Design review of a minibinder against a Flavobacterium recombinase domain-containing protein

Target sequence: MITARQRNKMKKVFKTGYSKDVQKLLAEKAIWNKKGMPFSNSYITHVFNGRNTNNDIEEAIIELYQKRLYEETKITLRRKEIFGKKQKTDRIRKN

Starting binder sequence: QQQREEEEAARVYAEFLRQNAGDDPDYYDPRNALRLYRLLRRYYRRVRDEGLSEEEKLRKYPDFYRNYLRFRRFLKKKLKKKKQ

A model of the two together, with the target as the first chain:
């Protein structure tokens, strides 16, 4: 279940259209709806907003969030290494 | 041209989805047709790469594989009409 707290954290990272990327992850995992079709963007959005529960979709949403955080962190660290030195506190460098 | 054939198949898939998807607006928007068809292709390749027989695909993935075969028959029918 995606809680309101989890949703608010993920909203800070997700762009408009995140559900299309969730559809892509579900395809890689061989997960489809009971009619044998891709889960729709609308249904994925309902699960994200807590209107529906679906463990497979919820896990895919969280996996996408983790990927976005990782990419955002790597970009931020790379820019500071290349262009700037504004370091207020030491950040933890992780791979 | 591969891209032109893919776009035509995508339009047919969108038509197929409209007959089966109820009121979901994602399936009615023609701008989604290519993306949805590419998703279908990803699903198919994922299942195909398991190396299953036809009977095994129907047993293990009955919802998906029955629907996929329905689409393939629908696509063949549409392409025959257009070749007239």
């Amino acid at each position: 279940m995606i809680t309101a707290r989890q949703r608010n954290k993920m909203k800070k990272v997700f762009k408009t259209g995140y559900s299309k990327d969730v559809q892509k992850l579900l395809a890689e995992k061989a997960i489809w709806n009971k009619k044998g079709m891709p889960f729709s963007n609308s249904y994925i959005t309902h699960v994200f907003n807590g209107r529906n529960t679906n463990n497979d979709i919820e896990e895919a949403i969280i996996e996408l969030y983790q990927k976005r955080l990782y990419e955002e962190t790597k970009i931020t660290l790379r820019r500071k290494e290349i262009f700037g030195k504004k370091q207020k506190t030491d950040r933890i460098r992780k791979n | 041209q591969q891209q032109r054939e893919e776009e035509e198949a995508a339009r047919v898939y969108a038509e197929f989805l409209r007959q089966n998807a109820g009121d979901d607006p994602d399936y009615y928007d023609p701008r989604n047709a290519l993306r949805l068809y590419r998703l279908l292709r990803r699903y198919y390749r994922r299942v195909r790469d398991e190396g299953l027989s036809e009977e095994e695909k129907l047993r293990k993935y009955p919802d998906f594989y029955r629907n996929y075969l329905r689409f393939r028959r629908f696509l063949k029918k549409k392409l025959k009409k257009k070749k007239q």

All structures and binding outcomes described here were computed, and none was measured in an assay.

1. In the predictions, Y27F with K83L appeared to compromise binding severely relative to the starting design, the first parent. Binder Y27, in a loop, had rested against target S40 and hydrogen-bonded to the backbone of target P38 and S40, while binder K83 had no steady contact. The variant could not be placed reliably, but loss of the tyrosine hydroxyl seemed the likelier cause.

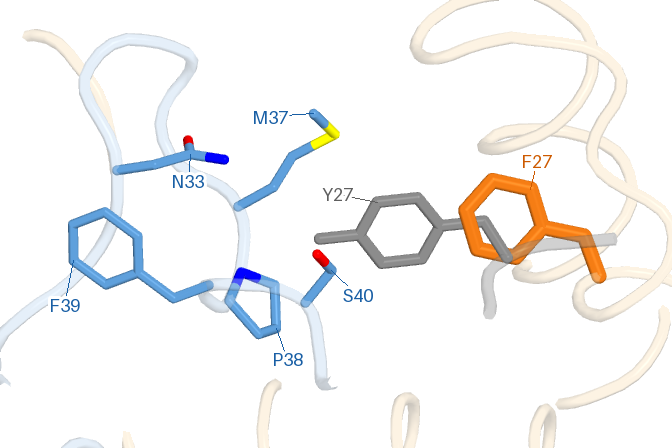
Y27F laid onto the parent's pose, with the old side chain gray, the new one orange, and target N33, M37, P38, F39 and S40 blue. In every panel, a dashed line is a polar contact in that particular model; the text goes by what most predictions agree on, which may be fewer bonds.

2. The predicted effect of L39E with Y43H on binding was unfavorable. On binder helix 2, L39 had touched target Q23 and P38, and Y43 had covered a largely nonpolar target patch including A27, A30, I31 and W32. No dependable pose emerged; either polar replacement may have suited that surface poorly.

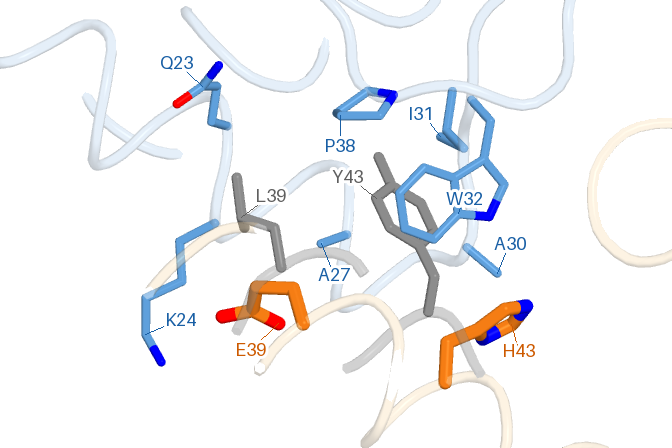
Y43H and L39E with target Q23, K24, A27, A30, I31, W32 and P38.

3. Carrying L17M and D63Q, the binder was predicted to be weaker than the parent. Binder L17 on helix 1 had leaned on target M37, and binder D63 on helix 4 against target K34. The variant's placement was uncertain, so contacts could not explain the decline.

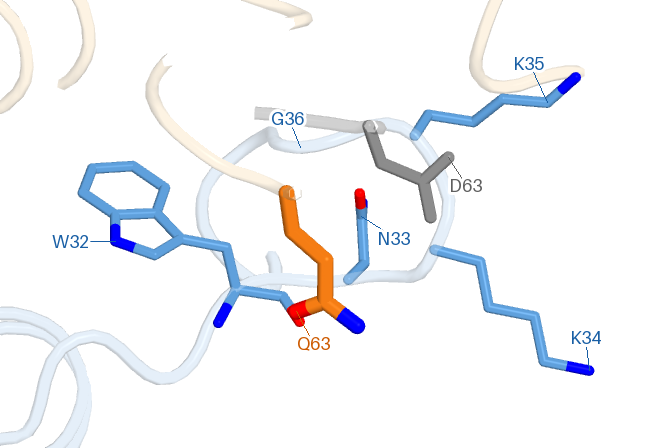
D63Q with target W32, N33, K34, K35 and G36.

4. The Y43G and D63A variant's affinity was estimated to be far higher than the parent's, and it became the new parent. Binder G43 only grazed target A27, A30 and W32, giving up the tyrosine's packing and its hydrogen bond to the target I31 backbone. Binder A63 merely brushed target K34 and its neighbors. Removing the ring may have let helix 2 settle better, although neither mutation was tested alone.

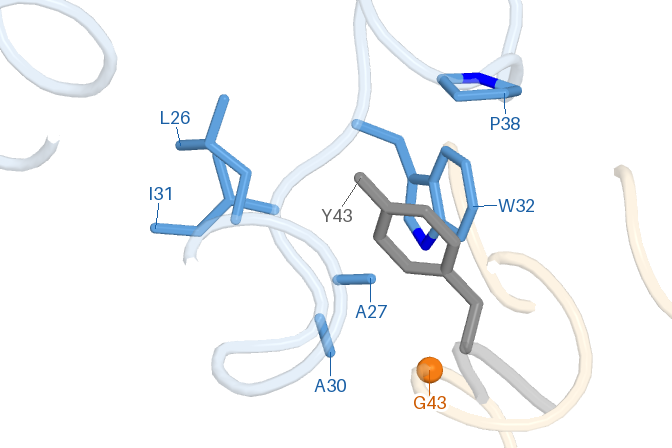
Y43G with target L26, A27, A30, I31, W32 and P38.

5. As modelled, D24L with R46I appeared to weaken binding greatly. Binder loop residue D24 had hydrogen-bonded to target S40 and S42. On helix 2, binder R46 had lain along target E28 and K29, bonding to the E28 backbone. No reliable pose was obtained, but neither nonpolar side chain could have made those bonds.

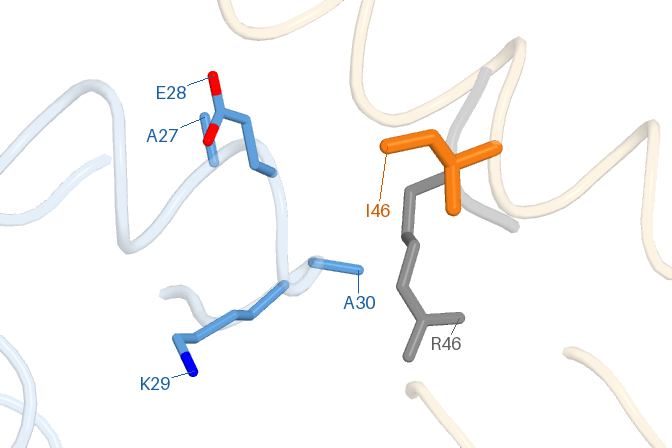
R46I laid onto the parent's pose, with target A27, E28, K29 and A30.

6. The computed effect of L17V with Y27P was unfavorable. The shorter binder V17 scarcely reached target M37. Binder P27 only skimmed target S42, whereas the tyrosine had packed against target M37 and S40 and bonded to the P38 backbone. Both mutations thinned contact with the same target loop, a plausible cause.

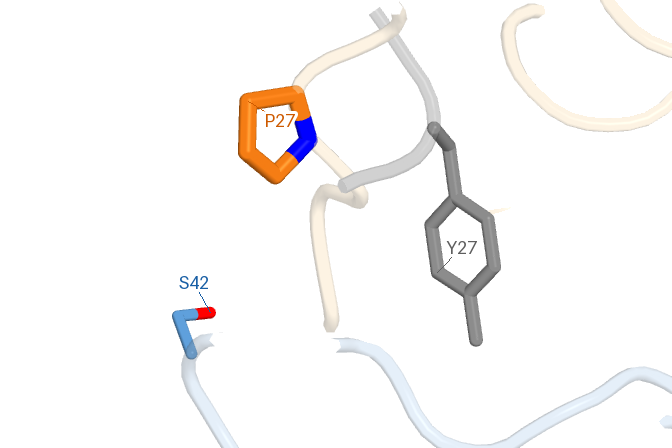
Y27P with target S42, the parent laid onto the new pose.

7. With L34V and L39F on helix 2, the binder was expected to be much weaker than the parent. Binder position 34 had no steady contact before or after. Binder F39 kept the leucine's contacts with target Q23 and A27 and added K24, but binder Y27 lost target M37. The larger ring may have disturbed the fit, or valine may have destabilized the helix.

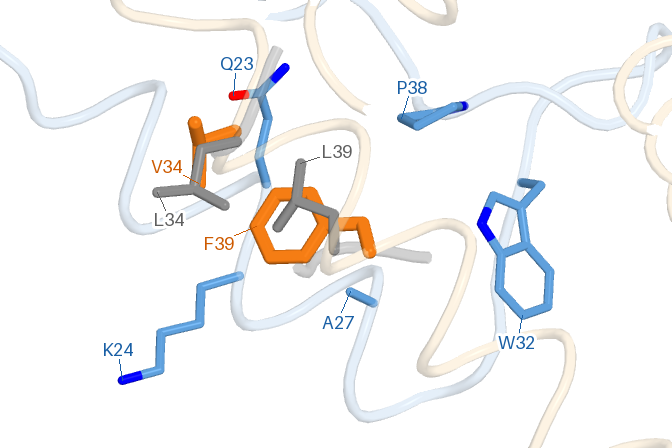
L39F and L34V with target Q23, K24, A27, W32 and P38.

8. The D26E variant's affinity was estimated to exceed the parent's, and the mutation was carried forward. Binder loop residue E26 kept the hydrogen bonds to target Q23 and N41 and added packing against N41. Elsewhere, binder G43 gained a backbone-to-backbone hydrogen bond with target A27, while binder N67 lost its bond to target G36. The extra methylene probably let the carboxylate reach its partners more comfortably.

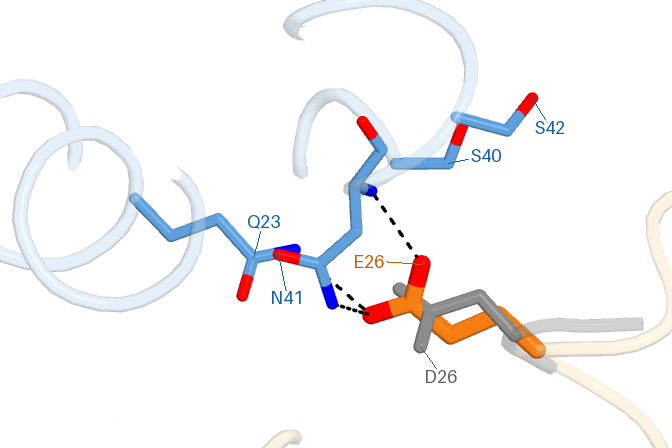
D26E with target Q23, S40, N41 and S42.

9. In the predictions, E26L appeared to compromise binding. The binder's leucine still rested on target S40 but lost every hydrogen bond to target Q23 and N41. This suggested that the site valued the polar end of glutamate, which packing alone could not replace.

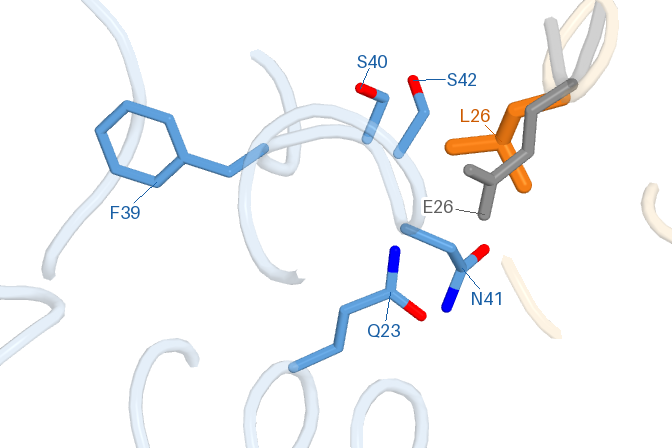
E26L with target Q23, F39, S40, N41 and S42.

10. The predicted effect of D24A with V47A was strongly unfavorable. Binder A24 lost the hydrogen bond to target S40, and binder A47 on helix 2 lost a faint contact with target A30. The bond between binder G43 and target A27 also disappeared. D24A removed the more specific interaction and seemed the likelier cause, though it was not isolated.

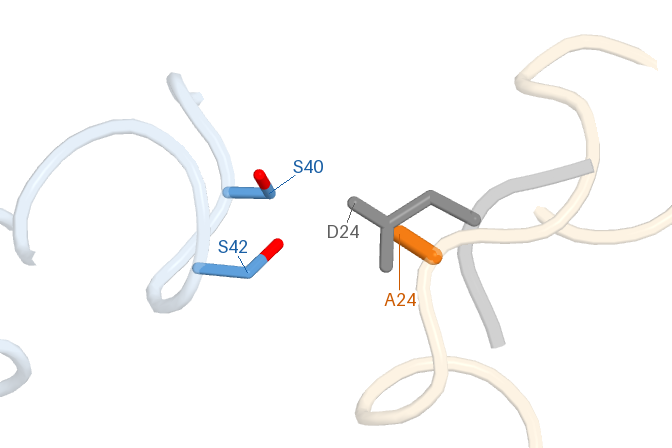
D24A with target S40 and S42.

11. Carrying G43R, the binder was predicted to be far weaker than the parent. The arginine lay against target A30 and W32, but the backbone bond to target A27 was gone, and binder Y27 lost its hold on target M37 and P38. A long side chain here probably prevented the helix from approaching closely, at a cost to contacts elsewhere.

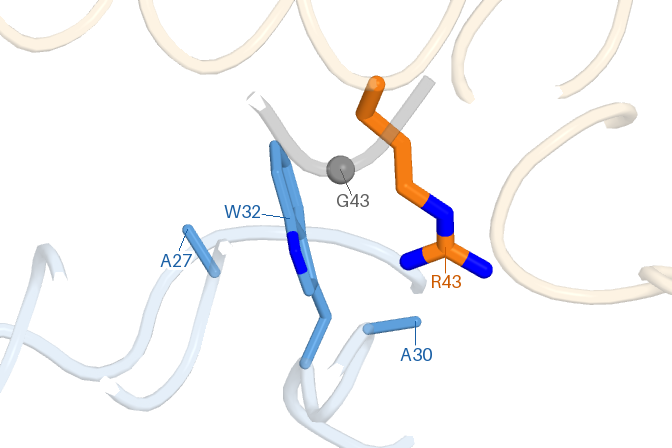
G43R with target A27, A30 and W32.

12. The R42A and A63D variant's affinity was estimated to be higher, and it became the parent. On helix 2, binder R42 had formed a salt bridge with target E28 but sat near the like-charged target K24; alanine simply nestled against target A27 and E28. The restored binder D63 packed against target W32, N33 and K34, and binder N67 regained its bond to target G36. Less repulsion, fuller packing or both may have outweighed the lost salt bridge.

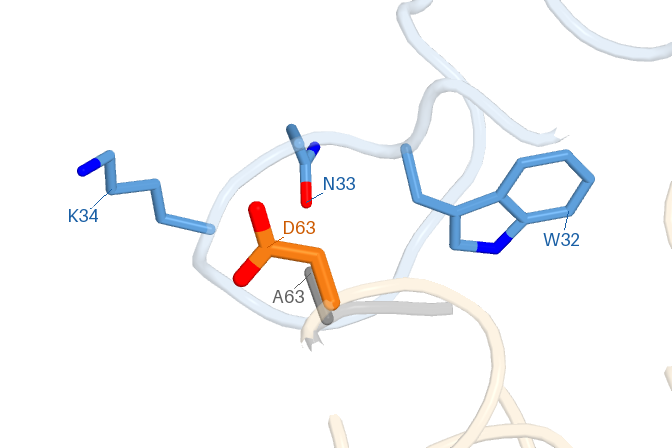
A63D with target W32, N33 and K34.

13. As modelled, E26S with N67M appeared to impair binding severely. Binder S26 hardly reached target S40 and lost the bonds to target Q23 and N41. On helix 4, binder M67 still touched target G36 but no longer bonded to its backbone. Either loss of polar contacts could have contributed.

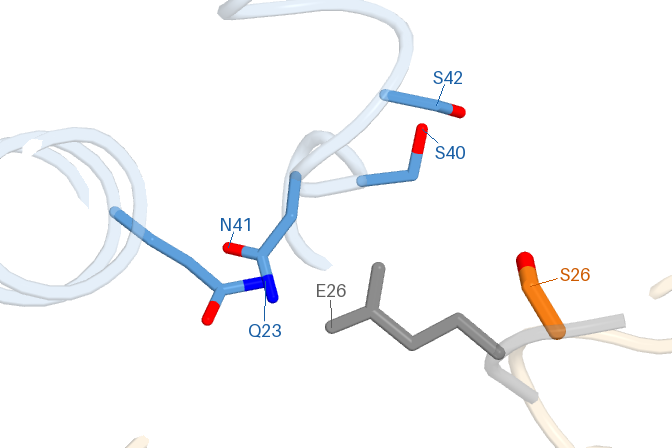
E26S with target Q23, S40, N41 and S42.

14. The computed effect of E26N with R46A was strongly unfavorable. Binder N26, shorter and uncharged, kept only the packing against target S40. Binder A46 lost the bond to the target E28 backbone and most of the arginine's packing. Binder D24 and Y27 also lost their bonds to target S40, suggesting that the whole loop had loosened.

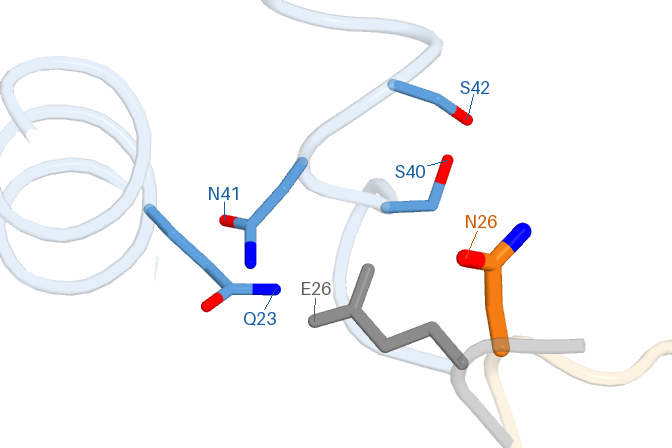
E26N with target Q23, S40, N41 and S42.

15. With R35Y on helix 2, the binder was expected to be weaker than the parent. Tyrosine removed a like-charge pairing with target K20, kept a hydrogen bond to target Q23, and added packing and a bond to the K20 backbone. These local gains did not explain the result, though binder A42 lost contact with target A27, and binder D63 with target W32.

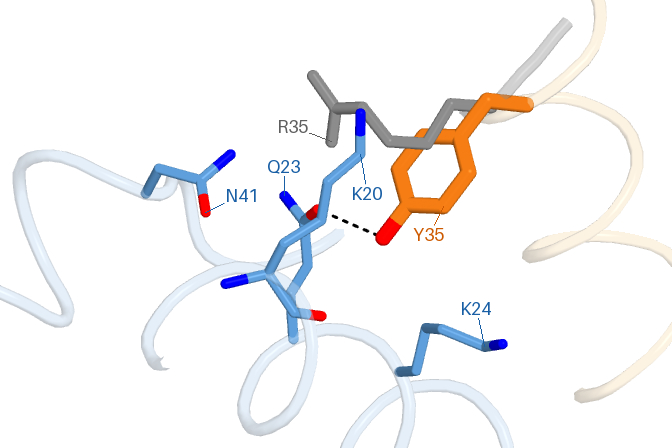
R35Y with target K20, Q23, K24 and N41.

16. The Y27D and G43W variant's affinity was estimated to be far below the parent's. Binder D27 bonded to target S40 and S42, and binder W43 to the backbone of target A27 and E28. However, the pose shifted, breaking the bonds from binder D24 to target S40 and from binder E26 to target Q23. The tryptophan's bulk, the missing tyrosine ring or both may have displaced the binder.

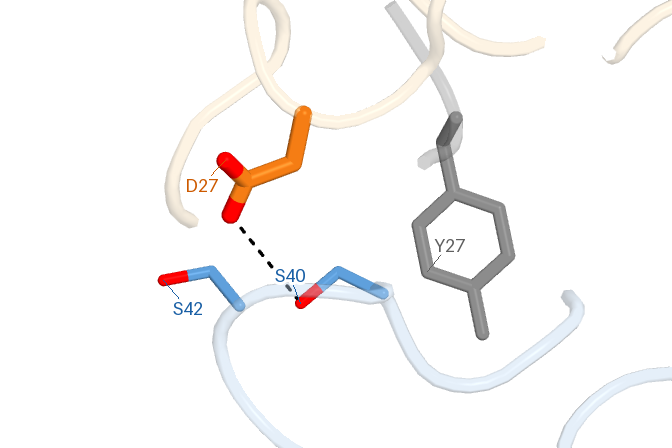
Y27D with target S40 and S42, the parent laid onto the new pose.

The best design came from step 12 and differed from the start by D26E, R42A and Y43G. It was predicted to bind far better than the starting design, with a confidently modelled interface.

Final binder sequence: QQQREEEEAARVYAEFLRQNAGDDPEYYDPRNALRLYRLLRAGYRRVRDEGLSEEEKLRKYPDFYRNYLRFRRFLKKKLKKKKQ

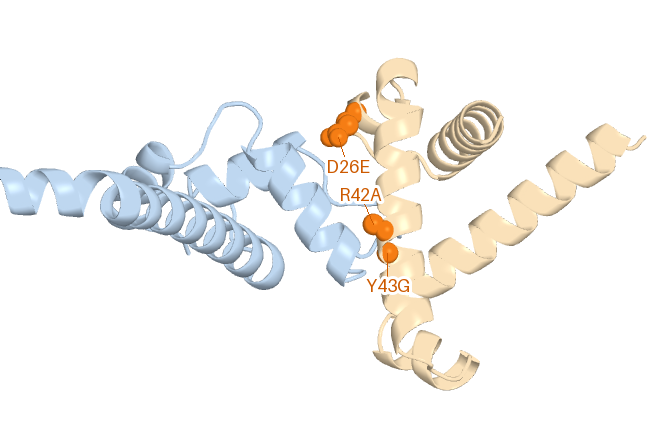
The final complex, with the target pale blue, the binder pale orange and the side chains that differ from the start as orange spheres.

Against this target, the predictions favored a binder loop rich in hydrogen bonds: D24 facing target S40, E26 reaching target Q23 and N41, and Y27 lying on target M37 while bonding to the nearby backbone. The evidence was clearest at binder position 26, where glutamate beat both aspartate and leucine in single mutations.

On binder helix 2, they favored glycine at 43 for a close approach to target A27, with alanine at 42, leucine at 39 and arginines at 35 and 46. Binder D63, F64 and N67 covered the target loop around W32 and G36, and binder L17 met target M37. Of these, only positions 35 and 43 were probed singly. The predictions argued against bulk at binder position 43, against stripping polar groups from the loop, and against adding local contacts at the expense of the wider fit.